# Reading a nanobody interface with a DUF951 protein, mutation by mutation

The target is a DUF951 domain-containing protein from unclassified Caldilineaceae, and the binder is a 115-residue nanobody (VHH).

Target sequence: MKIHDRILVGDVVQMRKPHACGGDVWTVYRVGADIGMDCRTCGRRTMLTRRRFTHRMRRMLERGPEPPAEGQGV

Starting nanobody: QVQLQESGGGLVQAGGSLRLSCAVSGITFIIRSFYWYRQAPGKQRELVAIINRLGIPYYADSAKGRFTISRDNTKNTVYLQMDNLKPEDTAVYYCNALIGLTDYWGQGTQVTVSS

The predicted pose of the binder on its target:
């Protein structure tokens, strides 16, 4: 994932490394200065900076619902 | 009302196969991803597989090469084909949908694999 790629609430991602419960799949619940994620295995919540999120993401499994048709970055 | 109804569980000998089904109603099936989880007695719930709206799967390491998730958009049904079953696969299997940020669960179907 590139650092400027869009991140949406509801995105489901696979991370490069599992966390302590062994899970590596997360739902994005918050997009702001940092990215909030819920583990799909154990329910633990964590926050990453955007840079760390994009670096750790292996792939997008599901894209969250699109906002209204307004362009990005305007 | 969102409903997820699992079926197809049962008792099977090691090396055997089972096909689980999850019938879905009360939501727009074709735009949703669906998840299979399992939970053995005394263990934490484990993610098994995901299928997105395009039919693209994800498998946990424990499922790779033995399990296949699929969907039939005309029947609003998700499947989990389980091959080469092992006693370690013994668990209650749950179908799940994430809608917004809310999880919806089926009642589960028991899979028991005898040695």
């Amino acid at each position: 994932m590139k650092i400027h790629d869009r991140i949406l609430v509801g995105d489901v991602v696979q991370m490069r490394k599992p966390h302590a419960c062994g899970g590596d799949v997360w739902t994005v619940y918050r997009v702001g200065a940092d990215i909030g994620m819920d583990c799909r295995t154990c329910g633990r919540r964590t926050m990453l900076t955007r840079r760390r999120f994009t670096h750790r993401m292996r792939r997008m499994l599901e894209r969250g619902p699109e906002p209204p048709a307004e362009g990005q970055g305007v | 009302q969102v409903q997820l109804q699992e079926s197809g569980g049962g008792l099977v000998q090691a090396g055997g196969s089972l096909r689980l089904s999850c019938a879905v109603s009360g939501i727009t099936f074709i735009i949703r991803s669906f998840y299979w989880y399992r939970q053995a007695p005394g263990k934490q719930r484990e993610l098994v597989a995901i299928i997105n709206r395009l039919g693209i799967p994800y498998y946990a390491d424990s499922a790779k090469g033995r399990f296949t998730i699929s969907r039939d958009n005309t029947k609003n049904t998700v499947y989990l084909q389980m091959d080469n079953l092992k006693p370690e696969d013994t668990a209650v299997y749950y179908c799940n949908a994430l809608i917004g940020l809310t999880d919806y669960w089926g009642q589960g179907t028991q899979v028991t694999v005898s040695s």

The site spans target strands carrying Q14, V25, L61 and E62, and loops carrying V9, D24 and R40. All three nanobody CDRs and part of the framework meet it. Numbering is sequential along each chain, without an antibody scheme.

The structures and outcomes here are computed predictions, and nothing has been measured. Each round mutates the nanobody and compares it with the baseline, the best design so far.

## Round 1: D103G

Per the model, D103G probably impairs recognition of the target severely. D103 in CDR3 forms a salt bridge with target R40. Glycine removes the charge and loosens the backbone, which may explain why the variant cannot be placed reliably. The starting design remains the baseline.

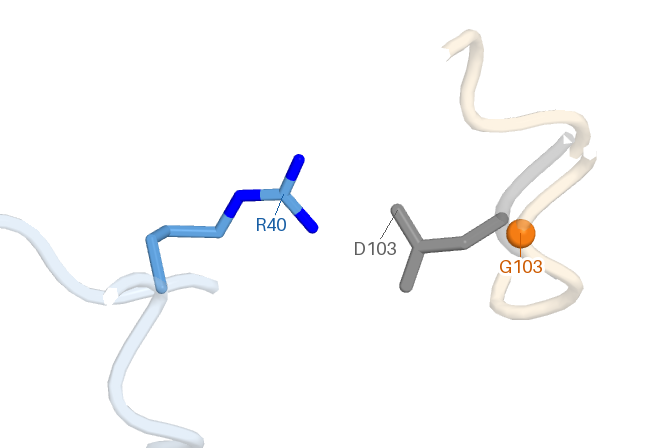
Close-up of D103G near target R40, with the old side chain gray, the new one orange and target residues blue. Here and below, any dashes link polar atoms that lie close in one sampled model; the description keeps to bonds found in a majority of the models.

## Round 2: Y35H

Predicted binding improves with Y35H. In CDR1, Y35 rests against target R40, whereas the smaller histidine hydrogen-bonds to target E62, replacing a bond from binder S33. Binder Y37 loses contacts with R40, but the backbone of binder P57 gains a bond to target R59. The exchange appears favorable, and Y35H joins the baseline.

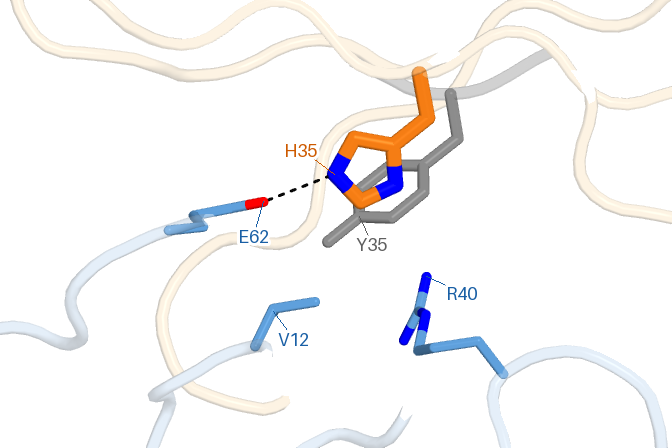
Y35H with target V12, R40 and E62.

## Round 3: P57Y + L98W + D103T

Benchmarked against the baseline, P57Y + L98W + D103T ranks far lower for predicted binding. Y57 in CDR2 keeps the backbone bond to target R59, and W98 in CDR3 still touches target T27. Neutral T103, however, gives up the salt bridge to target R40. That loss is a plausible cause, though it is not isolated. The baseline stays.

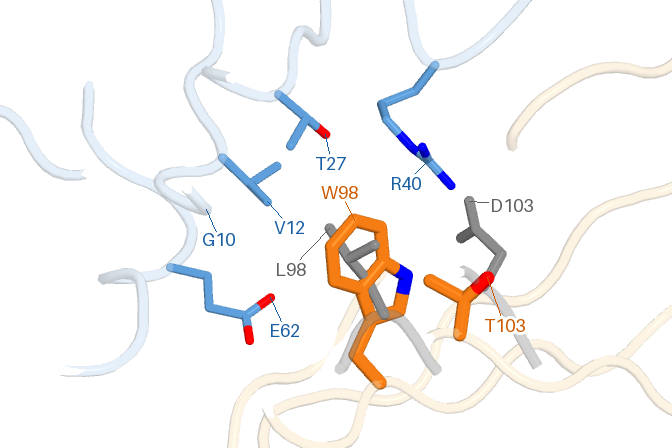
L98W and D103T with target G10, V12, T27, R40 and E62.

## Round 4: I50F

The I50F variant shows greatly reduced binding in the model. I50 in CDR2 only grazes target V12, V25, L61 and E62. The variant has no dependable docked position, suggesting that this space cannot take a rigid aromatic ring. I50 is kept.

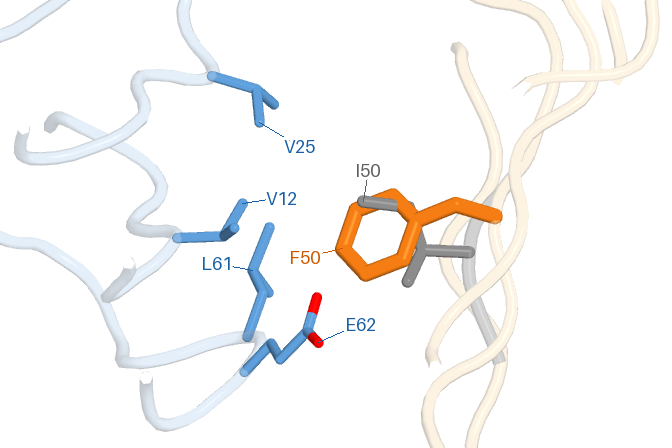
I50F with target V12, V25, L61 and E62.

## Round 5: H35Y + T102S + D103S

H35Y + T102S + D103S is predicted to make the binder much less sticky toward the target. It replaces the histidine bonded to target E62, a CDR3 threonine with no lasting contact, and the aspartate paired with target R40. No clear complex emerges, the causes cannot be separated, and none of the mutations is kept.

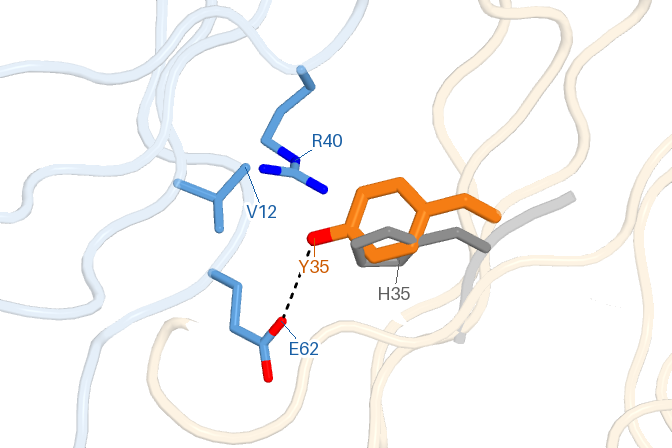
H35Y with target V12, R40 and E62.

## Round 6: L101S

Against the target, L101S is expected to perform far worse than the baseline. L101 in CDR3 lies against target V9 and Y29. Small, polar serine probably cannot cover this hydrophobic patch, and the binder's placement becomes uncertain. Leucine stays.

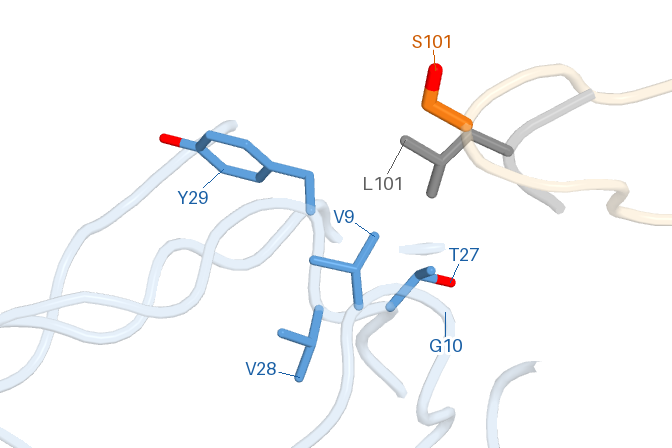
L101S with target V9, G10, T27, V28 and Y29.

## Round 7: H35E

Per the model, H35E probably weakens recognition sharply. H35 hydrogen-bonds to target E62, and glutamate would put a second negative charge beside that acid. Repulsion is plausible, but there is no trustworthy pose to confirm it. H35 is retained.

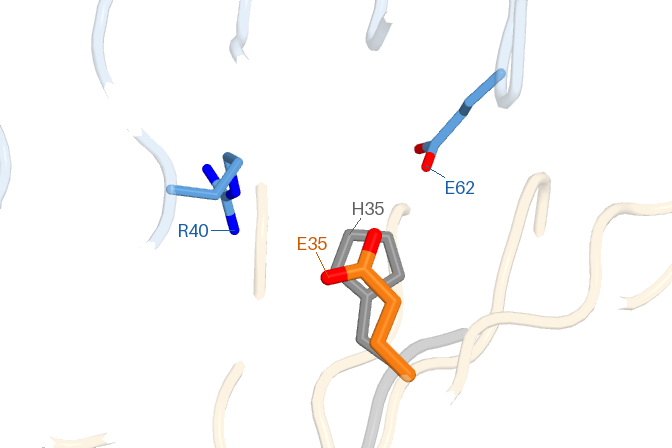
H35E laid onto the earlier design's pose, with target R40 and E62.

## Round 8: Y58L + L98Y + D103N

Predicted binding worsens greatly with Y58L + L98Y + D103N. Y58 in CDR2 covers target Q14, V25, R59 and L61 and hydrogen-bonds to D24, a bond leucine's side chain cannot make. Y98 adds bulk near target T27, and N103 lacks the charge that paired with target R40. Any of these could explain the unresolved docking. The baseline is unchanged.

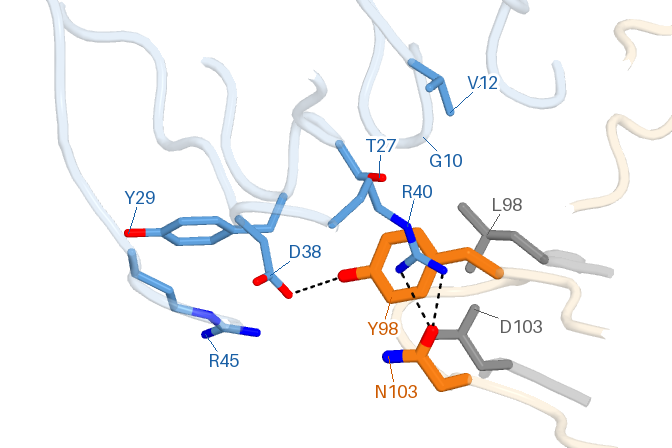
L98Y and D103N with target G10, V12, T27, Y29, D38, R40 and R45.

## Round 9: H35Q

Compared with the baseline, H35Q ranks far lower for computed binding. Glutamine could in principle replace histidine's bond to target E62, yet no reliable pose forms. Since glutamine is neutral, repulsion cannot explain both this result and H35E. The position may need a flat ring, which tyrosine and histidine share. H35 stays.

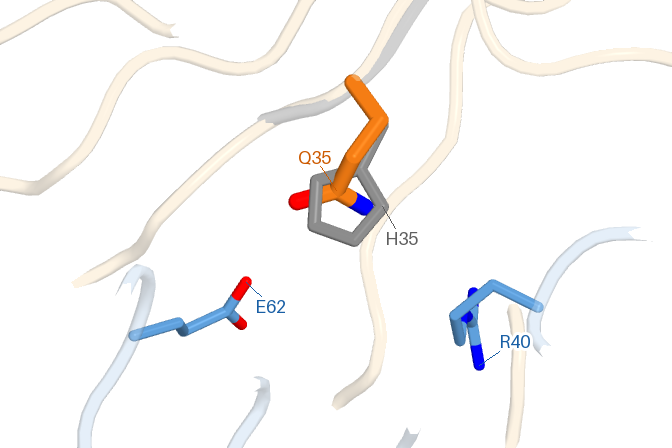
H35Q laid onto the earlier design's pose, with target R40 and E62.

## Round 10: D103E

The D103E variant shows much weaker predicted binding. Glutamate keeps the salt bridge to target R40, and binder H35 and Y37 even gain contacts with that arginine. The contacts do not explain the drop, although the longer side chain may fit CDR3 less well. Aspartate is kept.

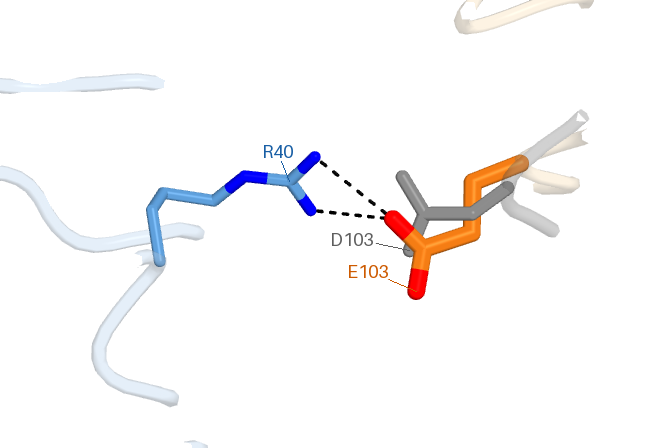
D103E with target R40.

## Round 11: H35Y + I56N + L101I

In the model, H35Y + I56N + L101I makes the binder far less sticky. Y35 trades the bond to target E62 for contact with R40, and position 56 in CDR2 has no stable contact either way. Branched I101 still reaches target Y29 but loses V9. Undoing the gain of round 2 and covering less hydrophobic surface may both contribute. The baseline stands.

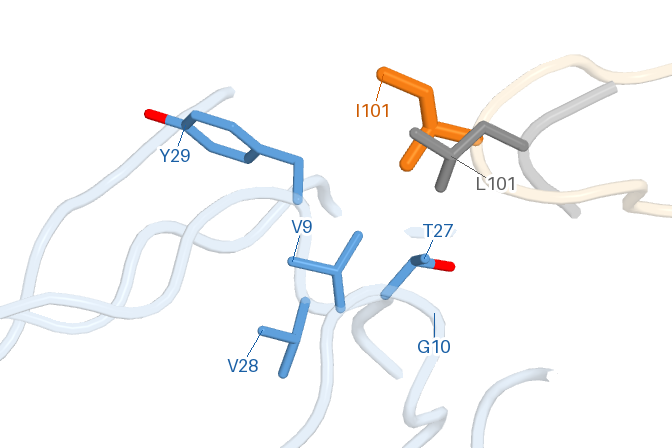
L101I with target V9, G10, T27, V28 and Y29.

## Round 12: P57T

Against the target, P57T is predicted to outperform the baseline. Its backbone bond to target R59 persists, and the gains appear elsewhere: binder N52 and Y37 bond to the backbone of target L61 and R40, respectively, and H35 settles against target E62. Removing proline's constraint may let CDR2 seat better. P57T is carried forward.

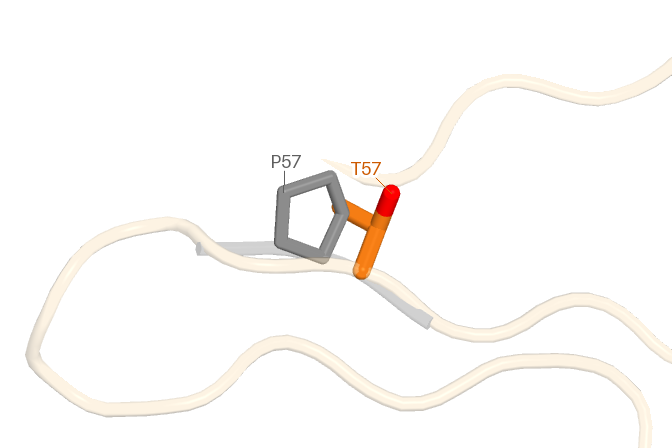
P57T, with no target residue near enough to be drawn.

## Round 13: R53G

Per the model, R53G probably impairs recognition. Neither residue holds a consistent target contact from this CDR2 position, so the contacts offer no explanation. Glycine may make the loop too flexible. R53 stays.

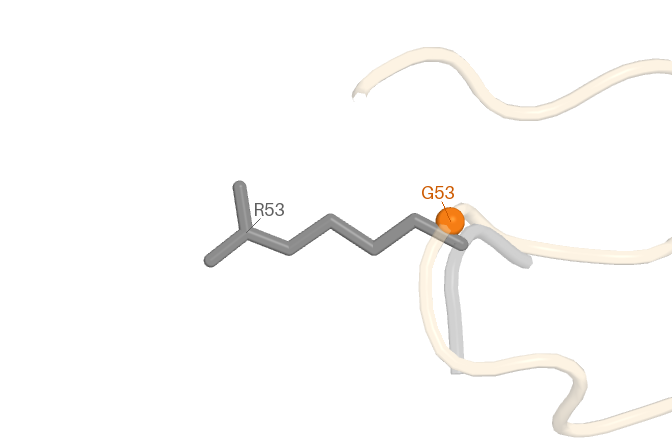
R53G, with no target residue near enough to be drawn.

## Round 14: T57D + Y58R + N96D

Computed binding falls steeply with T57D + Y58R + N96D, and the binder docks differently. D57 loses the backbone bond to target R59. R58 leaves tyrosine's patch for target C42 and G43, close to the like charge of target R44. In CDR3, D96 turns a hydrogen bond to target R40 into a salt bridge, which apparently cannot compensate. All three are dropped.

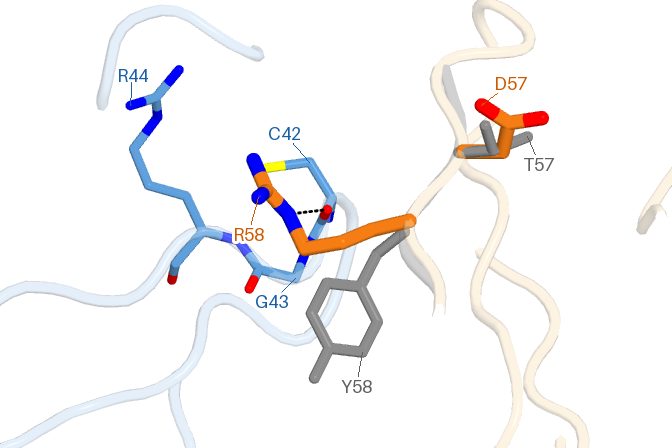
Y58R and T57D, with the old binder laid onto the new pose, near target C42, G43 and R44.

## Round 15: F34M + H35Y + T57P

Benchmarked against the baseline, F34M + H35Y + T57P ranks far lower for predicted binding. Position 34 in CDR1 has no persistent target contact before or after. Y35 swaps target E62 for R40, and P57 keeps the backbone bond to target R59. This is the starting design plus F34M, so reversing both earlier gains probably explains part of the fall. The baseline holds.

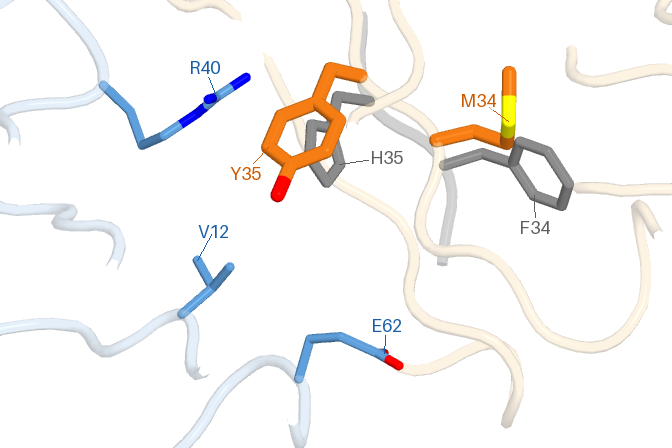
H35Y and F34M with target V12, R40 and E62.

## Round 16: L101P

The L101P variant shows far poorer binding in the model, with no convincing pose. Proline shortens the side chain that meets target V9 and Y29 and constrains the CDR3 backbone. Together with L101S, this suggests that leucine's hydrophobic reach matters. L101 is retained.

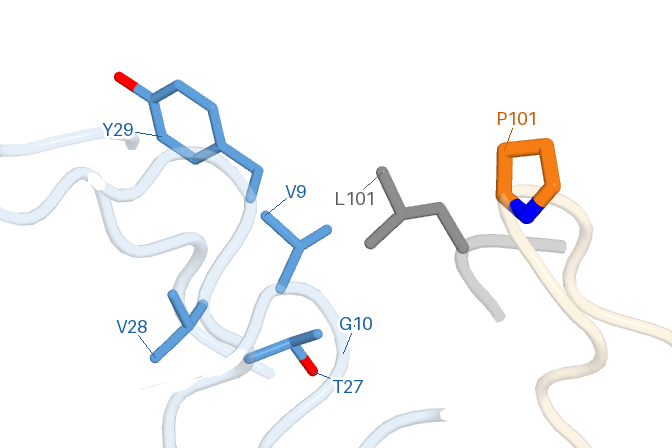
L101P with target V9, G10, T27, V28 and Y29.

## Round 17: I56N

I56N is predicted to leave the binder about as sticky as before. I56 only brushes target R59, and asparagine makes no lasting contact, so little is at stake. This hints that the other two mutations drove the result in round 11. The baseline keeps I56.

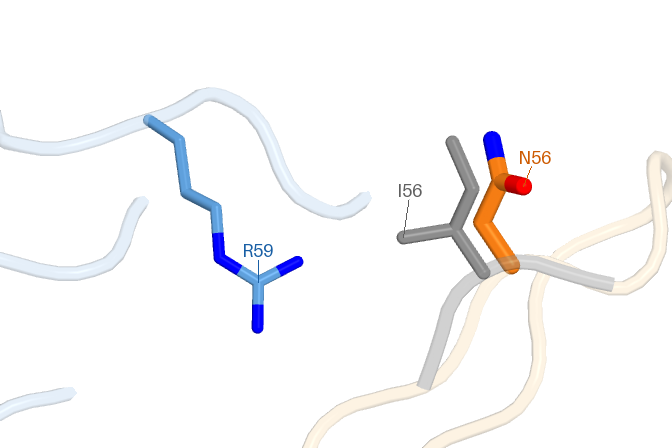
I56N with target R59.

## Round 18: N52A

Against the target, N52A is expected to perform worse than the baseline. N52 in CDR2 hydrogen-bonds to the backbone of target L61, which alanine merely skims. Binder H35 also loses its close fit against target E62, although binder S33 gains a bond there. The lost anchoring probably outweighs that gain, and N52 stays.

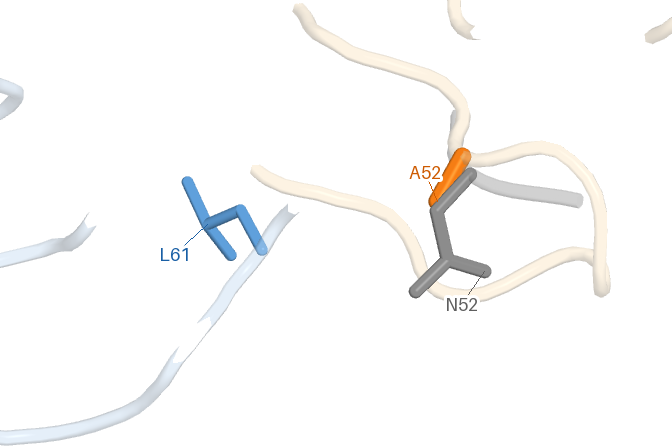
N52A with target L61.

## Round 19: F29G + H35Y + N52A

Per the model, F29G + H35Y + N52A probably enhances recognition. Y35 gives up target E62 for R40, while A52 loses the bond to target L61 and rests against E62. Position 29 has no steady contact in either form, but nearby binder R32 now touches E62 and bonds to the backbone of target G10 and R63.

Glycine may let CDR1 rearrange, though no variant tests it alone. N52A was unfavorable by itself, so its effect seems to depend on its neighbors. All three mutations are kept.

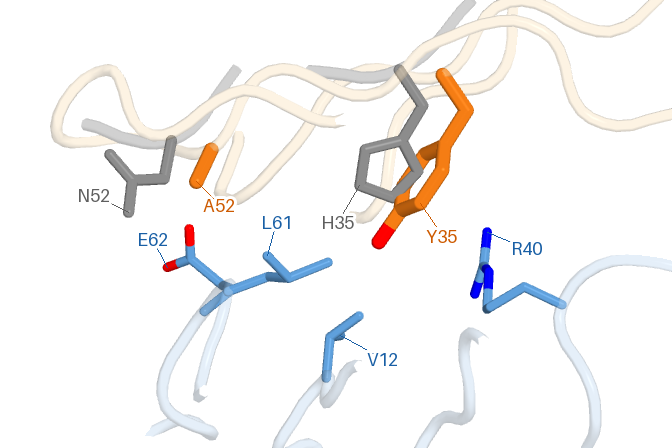
H35Y and N52A with target V12, R40, L61 and E62.

## What this target wants from a binder

The best design is the round 19 variant, with a confidently modelled interface and far better predicted binding than the start. It carries F29G + N52A + P57T, with position 35 back to tyrosine.

Final nanobody: QVQLQESGGGLVQAGGSLRLSCAVSGITGIIRSFYWYRQAPGKQRELVAIIARLGITYYADSAKGRFTISRDNTKNTVYLQMDNLKPEDTAVYYCNALIGLTDYWGQGTQVTVSS

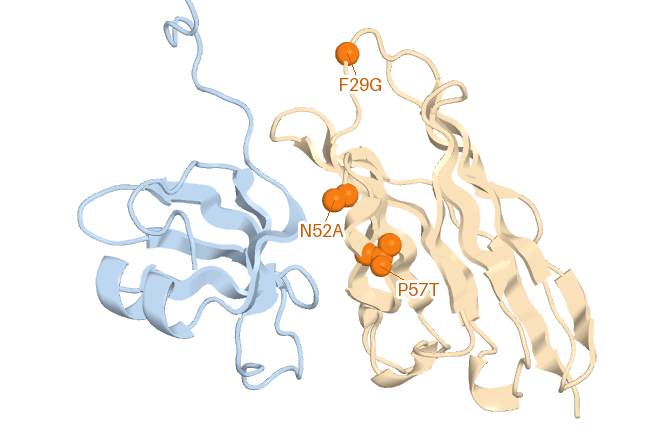
The final complex, with the target pale blue, the binder pale orange and side chains that differ from the start as orange spheres.

The predictions favor surrounding target R40 with binder D103 for a salt bridge, N96 for a hydrogen bond, and the rings of Y35 and Y37. Aspartate is preferred at 103 even over glutamate. At 35, either tyrosine or histidine can suit, depending on the surrounding loops.

They also favor leucine at binder 101 against target V9, and aliphatic L47 and I50 against target V25. Binder Y58 combines a ring over target Q14 and V25 with a hydrogen bond to D24, although it was never mutated alone. Threonine is preferred to proline at binder 57, and the combination with G29 and A52 has R32 bonding to the target's backbone.

The changes to avoid, by these predictions, are replacing D103, putting phenylalanine at 50, serine or proline at 101, glutamate or glutamine at 35, or glycine at 53, and introducing N52A on its own.